# Shaping a minibinder against RsfS

One leucine stands out on the Bacillota ribosomal silencing factor RsfS: it sits on a helix near the C-terminus, and two helices of the 94-residue starting minibinder converge on it. All structures and outcomes described here come from computation, and none has been measured experimentally.

Target sequence: MQEREILTLVAKAADDKRAEDVIALNMQGVSLVADYFVICHGNSDKQVQAIAREIKEKAHENELNVKRIEGLEEARWVLVDLGDVVAHIFHKDERDYYKLERLWGDAPHVDLSEVL

Starting binder: GEAGSASARFARMEAFLRYYFESRERFRAEAESEDELAEIERLYREARDLWLIVWLRPPPGLDEEKADRLLRRAIREGGREALRELRELYRRAQ

The leucine is target L103. The site extends from it across a sheet bearing F37, R68, E70, W77, L79 and D81 to loops at V30–V33 and G71–E74. The binder presents an N-terminal tail, helix 1, helix 2 and the loop that follows. Each step applies one or more mutations to the best design so far, and only improvements are carried forward.

## The sheet and the target's S31 loop

Step 1 combines F10->M and L17->F in helix 1 with W51->Y in helix 2. The original F10 rests on target E70, G71 and W77, L17 on W77 and L103, and W51 on L103 and W104. The combination is predicted to be harmful. No reliable bound arrangement emerges, perhaps because several hydrophobic contacts are reshaped together.

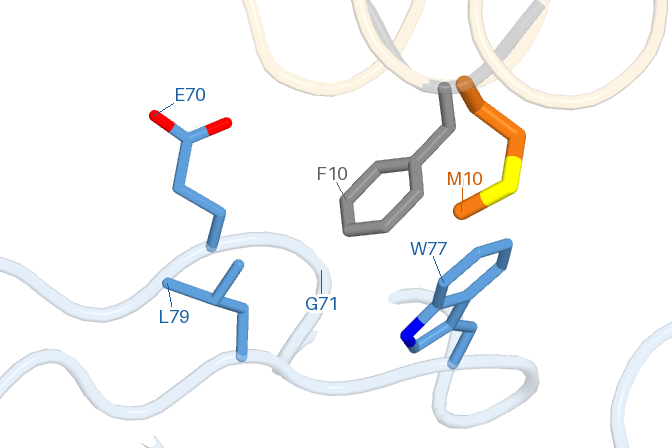
F10->M, with the variant laid onto the earlier pose, showing the old side chain in gray, the new in orange and target E70, G71, W77 and L79 in blue. These views use one predicted model apiece and draw its polar contacts as dashes; the text follows the consensus of the predictions, so the two can differ.

Step 2 makes R57->N in the loop after helix 2. The arginine forms a salt bridge with target D81 and hydrogen bonds to the backbone of V33 and G83. The predicted effect is negative, and the binder cannot be placed with confidence. A short, neutral asparagine probably cannot replace that network.

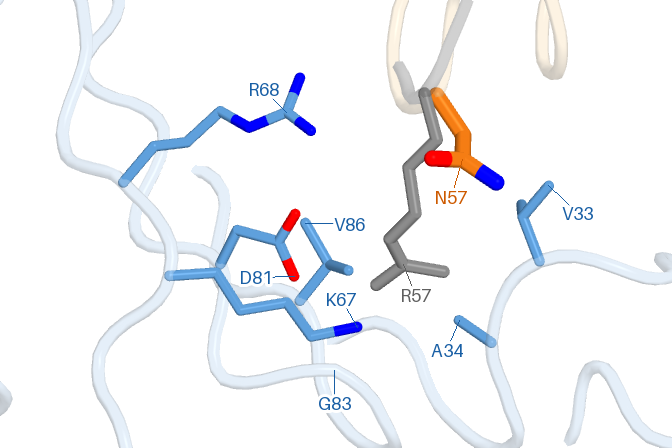
R57->N beside target V33, D81 and G83.

Step 3 pairs A3->E in the tail with D49->E in helix 2. A3 has no lasting contact, while D49 hydrogen-bonds to target S31. The pair is predicted to be strongly beneficial and becomes the best design so far. E49 keeps that bond, lies against S31 and adds a hydrogen bond to the backbone of target L32, whereas E3 only grazes target E74. Glutamate's extra reach into the loop is the likelier explanation, although neither mutation is tested alone.

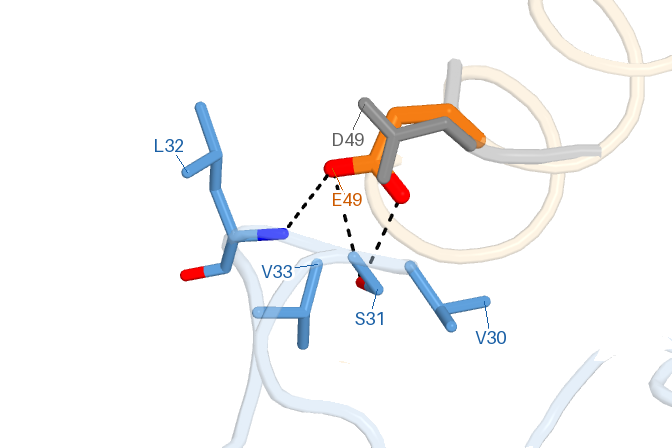
D49->E at the target loop of V30, S31, L32 and V33.

Step 4 introduces E14->L and L17->I in helix 1, together with R57->K. At this stage E14 touches target Y98, L17 touches Y98 and L103, and R57 still engages V33, D81 and G83. The set is predicted to be deleterious. L14 stays on Y98, I17 shifts to target W77, and K57 keeps the backbone bonds but lacks the salt bridge. Lysine may be unable to span as many partners as arginine's broad tip, though the helix mutations could also contribute.

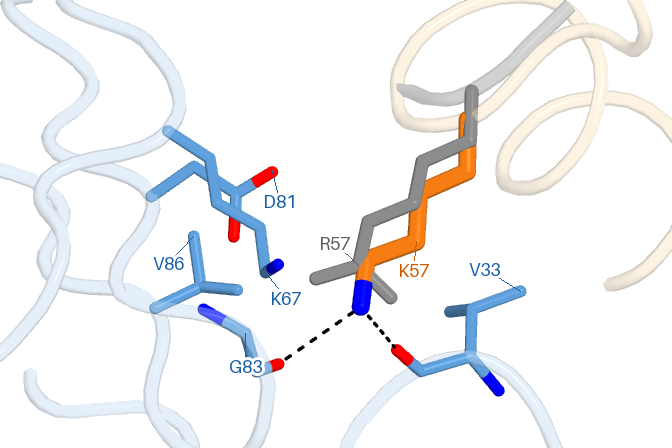
R57->K near target V33, D81 and G83.

Step 5 tries S7->A, F21->Y and L56->E. S7 in the tail brushes target E74, and F21 in helix 1 lies on R102 and L103. L56, at the end of helix 2, contacts target V33 and L79 and bonds through its backbone to R68. The predicted effect is strongly negative, leaving no trustworthy model of the complex. Glutamate is a plausible cause, since it puts a charge on a hydrophobic patch, but its effect is not isolated.

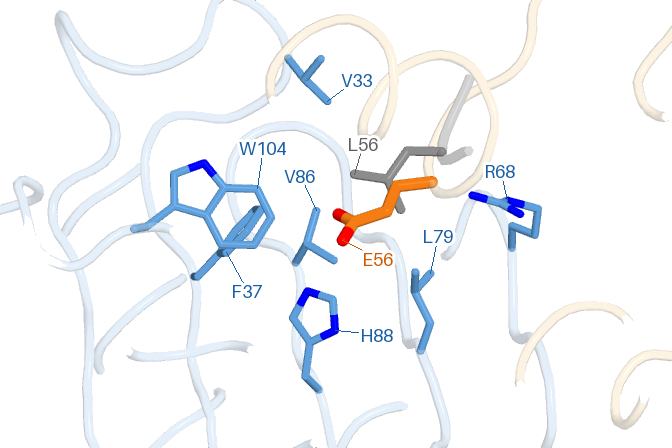
L56->E among target V33, F37, R68, L79 and V86.

Step 6 combines E2->Y in the tail with L52->H and I53->L in helix 2. E2 has no stable partner, L52 sits against target V33, F37 and W104, and I53 just reaches V33. These mutations are predicted to be harmful. H52 keeps the same neighbours and gains a hydrogen bond to target S31, L53 settles on V33, and Y2 stays free. The added contacts may not repay the cost of placing polar histidine in nonpolar surroundings.

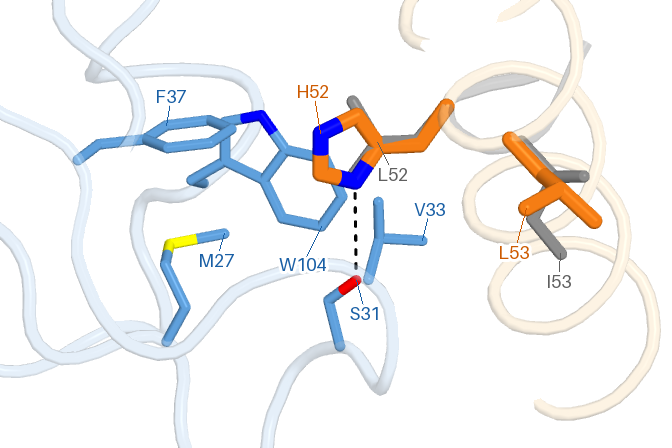
L52->H and I53->L with target S31, V33, F37 and W104.

Step 7 makes E49->I, replacing the glutamate bonded to target S31 and the L32 backbone. This is predicted to be highly deleterious, and no dependable placement is found. Isoleucine's side chain cannot accept hydrogen bonds, which suggests that this loop needs a polar partner.

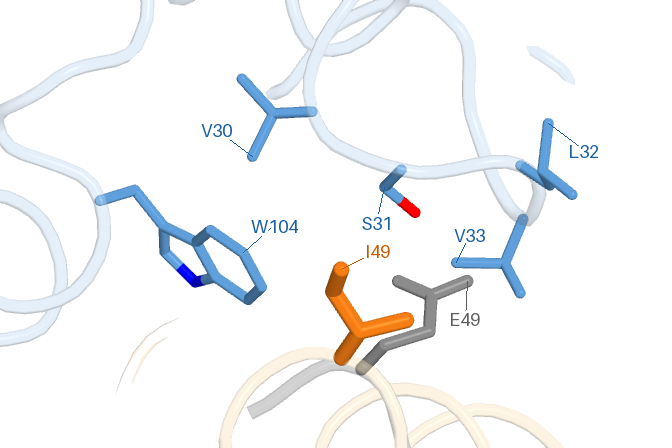
E49->I facing target S31, L32 and V33.

## The binder's two helices

Step 8 brings together E14->R, L17->P and Y44->R. E14 contacts target Y98, L17 contacts Y98 and L103, and Y44 in helix 2 has no regular contact. The combination is predicted to be helpful, and all three mutations are kept. R14 spans target W77 and Y98, P17 touches L103, and R44 remains unengaged. Binder R18 also gains packing and a hydrogen bond with target Y97, while binder M13 leaves W77. Proline usually strains a helix, but here it may help helix 1 settle differently; the credit cannot be divided.

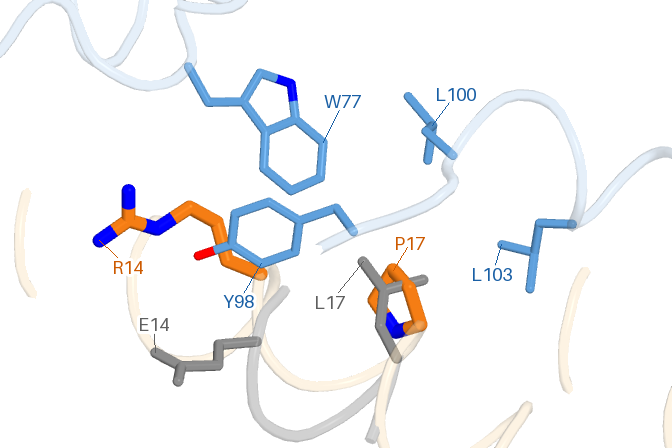
E14->R and L17->P, with the old binder laid onto the new pose, near target W77, Y98 and L103.

Step 9 tests E49->F at the position that bonds to target S31 and L32. The predicted effect is negative. Phenylalanine leans on S31 without either hydrogen bond, and binder L56 moves from target V33 to F37. As with isoleucine, nonpolar bulk appears to be a poor substitute for the carboxylate.

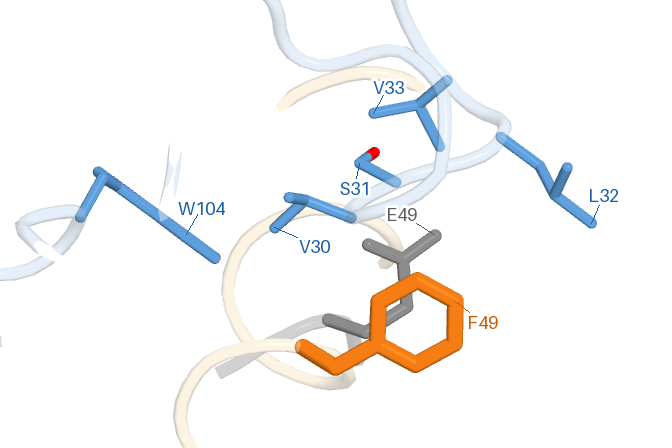
E49->F next to target S31, L32 and V33.

Step 10 makes W55->V in helix 2. The tryptophan covers target W77 and L79, hydrogen-bonds to E70 and bonds through its backbone to R68. The mutation is predicted to be beneficial and is carried forward. Valine only skims R68 and L79, but the tail gains hydrogen bonds, from the A6 backbone to target E74 and from the S7 backbone and side chain to E70. Binder F10 loses target G71, and R57 loses its bond to target V33. Removing the large ring probably frees E70 for the tail.

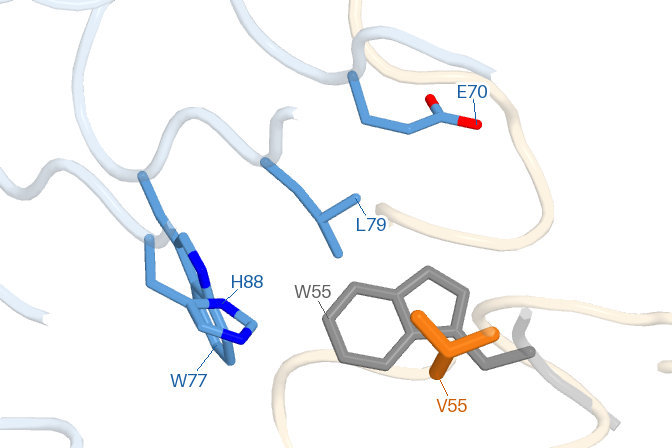
W55->V over target E70, W77, L79 and H88.

Step 11 pairs P17->L with F21->V. P17 touches target L103, and F21 reaches K99, R102 and L103. The pair is predicted to be very harmful. L17 spreads over target W77, Y98 and L103, V21 scarcely reaches Y98 and L103, and the tail bonds from A6 and S7 disappear. Leucine may shift helix 1 at the tail's expense, and valine may be too short for its patch.

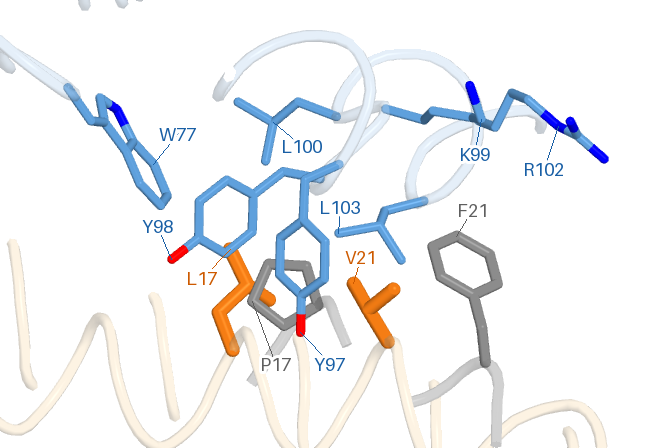
P17->L and F21->V against target W77, Y98, K99, R102 and L103.

Step 12 applies Y20->M, E49->L and L56->Y. Y20 in helix 1 lies on target L103, E49 holds S31 and L32, and L56 nestles among V33, L79, D81 and V86. The predicted effect is strongly negative, and the binder's position becomes uncertain. Losing the carboxylate could be enough, given steps 7 and 9, and tyrosine may also crowd the sheet.

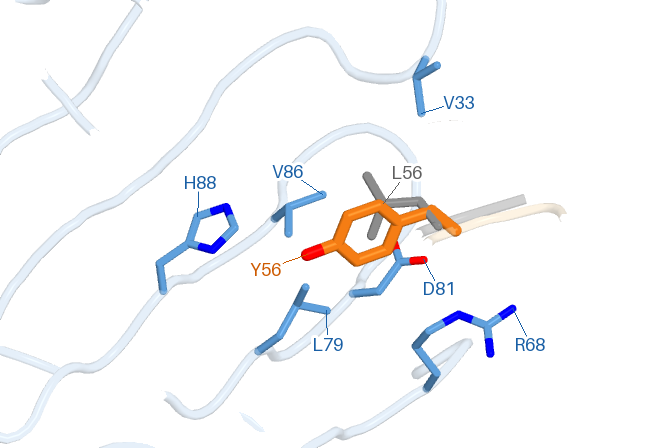
L56->Y, with the variant laid onto the earlier pose, among target V33, L79, D81 and V86.

## The binder's tail and target W77

Step 13 combines G1->D, G4->D and P17->L. G1 has no stable contact, G4 pairs backbone to backbone with target L72 and E73, and P17 meets L103. The set is predicted to be highly deleterious. Neither aspartate engages the target, and the A6 and S7 bonds are lost. L17 touches target K99 and L103, binder M13 regains W77, and R14 forms a salt bridge with target D96. Release of the tail probably outweighs these gains. Aspartate may suit the acidic loop poorly, but the A6 and S7 bonds also vanish alongside L17 in step 11.

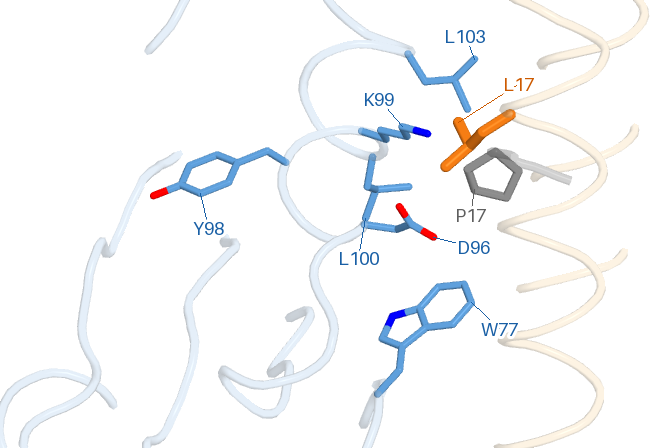
P17->L near target W77, D96, K99 and L103.

Step 14 makes only R14->L, where arginine stretches across target W77 and Y98. It is predicted to be harmful. Leucine touches both rings too, so the contacts do not explain the result. One possibility is that the aromatic faces favor a positive charge.

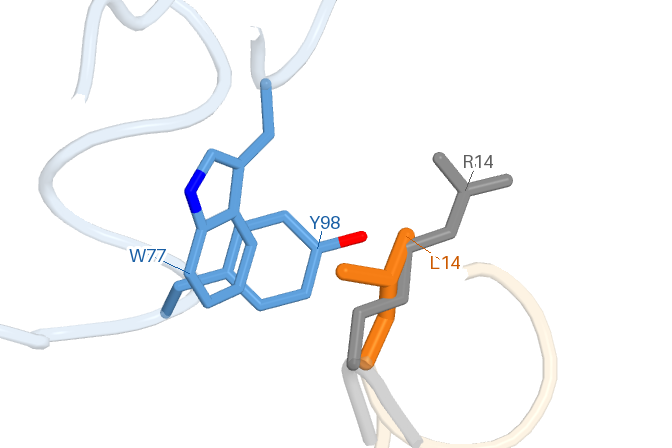
R14->L with target W77 and Y98.

Step 15 introduces G4->Q, S5->N and R14->F. G4 bonds to the backbone of target L72 and E73, S5 bonds to E73, and R14 covers W77 and Y98. Here the predicted effect is negative. Q4 and N5 come away from the target, the A6 and S7 bonds go with them, and F14 exchanges Y98 for target L79. The tail may need glycine's flexibility, although removing arginine could itself account for the decline.

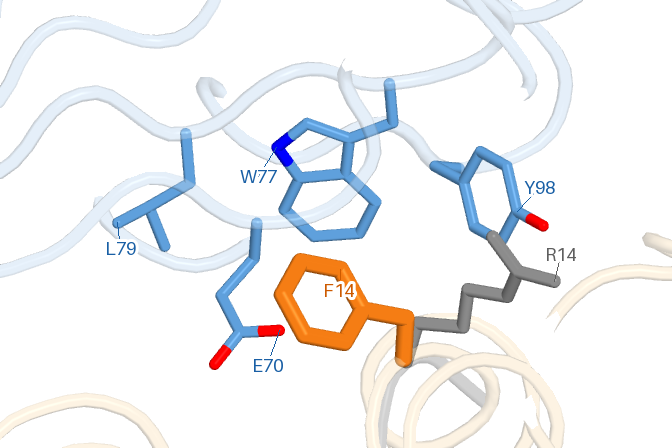
R14->F beside target E70, W77, L79 and Y98.

## Around target L103

Step 16 pairs E3->L with R48->E. E3 rests on target L72. R48 in helix 2 lies along target L103 and W104, hydrogen-bonds to the L103 backbone and forms a salt bridge with D106. The pair is predicted to be severely deleterious, and no credible complex results. Charge reversal is the likelier cause, since glutamate would repel D106 and cannot donate the hydrogen bond.

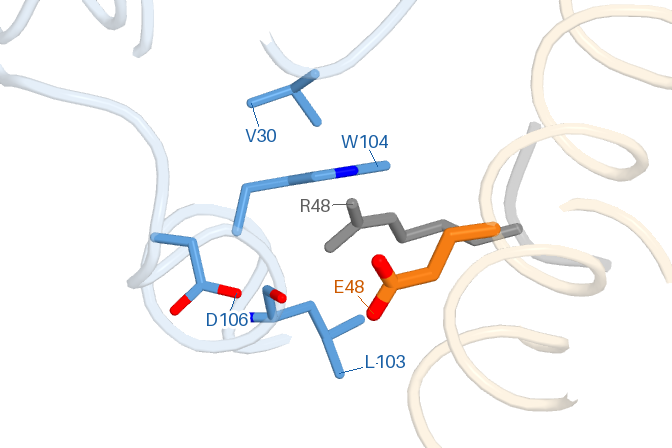
R48->E near target L103, W104 and D106.

Step 17 tries G1->D, F16->L and F21->Q. G1 is free, F16 in helix 1 touches target L103, and F21 covers K99, R102 and L103. Together they are predicted to be harmful. D1 gains a salt bridge with target K56, but L16 makes no lasting contact and Q21 retains only R102. Reduced hydrophobic cover on this target helix may be responsible.

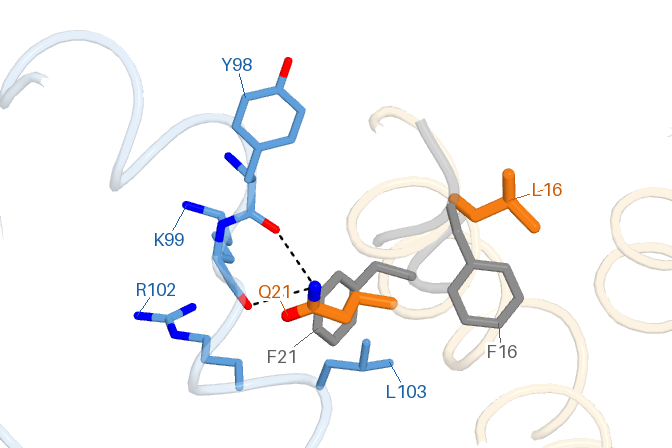
F21->Q and F16->L with target Y98, K99, R102 and L103.

Step 18 makes F21->L alone, replacing the ring that meets target K99, R102 and L103. It is predicted to be neutral, and the best design so far keeps phenylalanine. Leucine holds K99 and R102, while both it and binder F16 lose L103. Those particular L103 contacts therefore seem dispensable, and a sufficiently long hydrophobic side chain appears to serve at position 21.

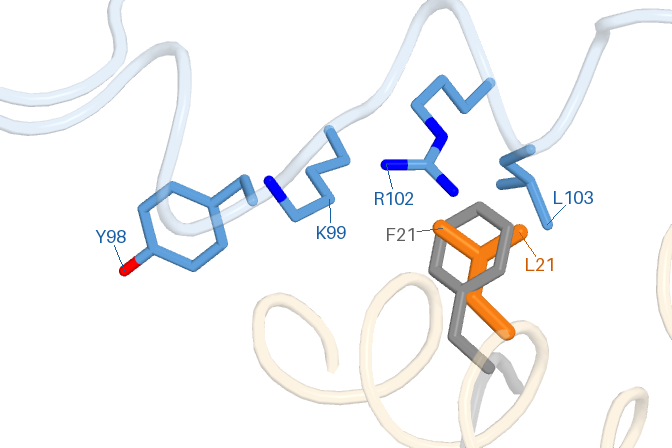
F21->L against target K99, R102 and L103.

## What the target asks of a binder

The best design overall comes from step 10 and is predicted to be a large improvement on the start. It carries A3->E, E14->R, L17->P, Y44->R, D49->E and W55->V.

Final binder: GEEGSASARFARMRAFPRYYFESRERFRAEAESEDELAEIERLRREARELWLIVVLRPPPGLDEEKADRLLRRAIREGGREALRELRELYRRAQ

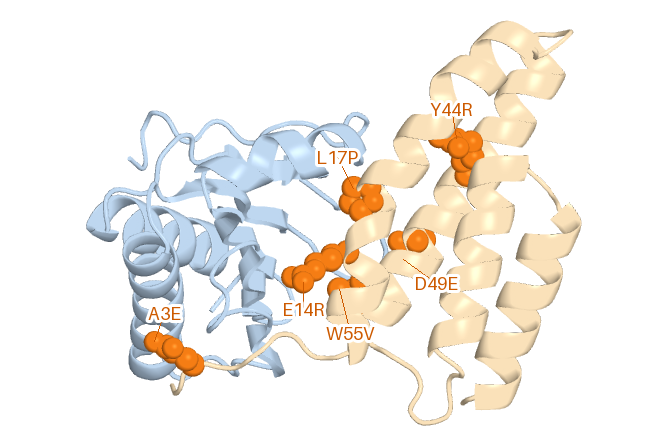
The final complex, with the target in pale blue, the binder in pale orange and side chains that differ from the start as orange spheres.

The predictions favor a hydrophobic centre bordered by specific polar contacts. In the centre, binder F10 covers target W77, Y20 and W51 meet L103, and L52 and L56 lie against V33 and the sheet. Position 21 accepts phenylalanine or leucine. At the border, single mutations support glutamate at 49 for target S31 and L32, arginine at 57 for D81, and arginine at 14 for W77 and Y98. A small valine at 55 is preferred to tryptophan, apparently because it lets the tail bond along target E70–E74. Evidence for binder G4, P17 and R48 comes only from combined mutations and is less certain.

The predictions disfavor hydrophobic residues at 49, asparagine at 57 and leucine at 14. More tentatively, they argue against acids at 48 or 56, histidine at 52, short or polar side chains at 21, and mutations that add contacts elsewhere while releasing the tail.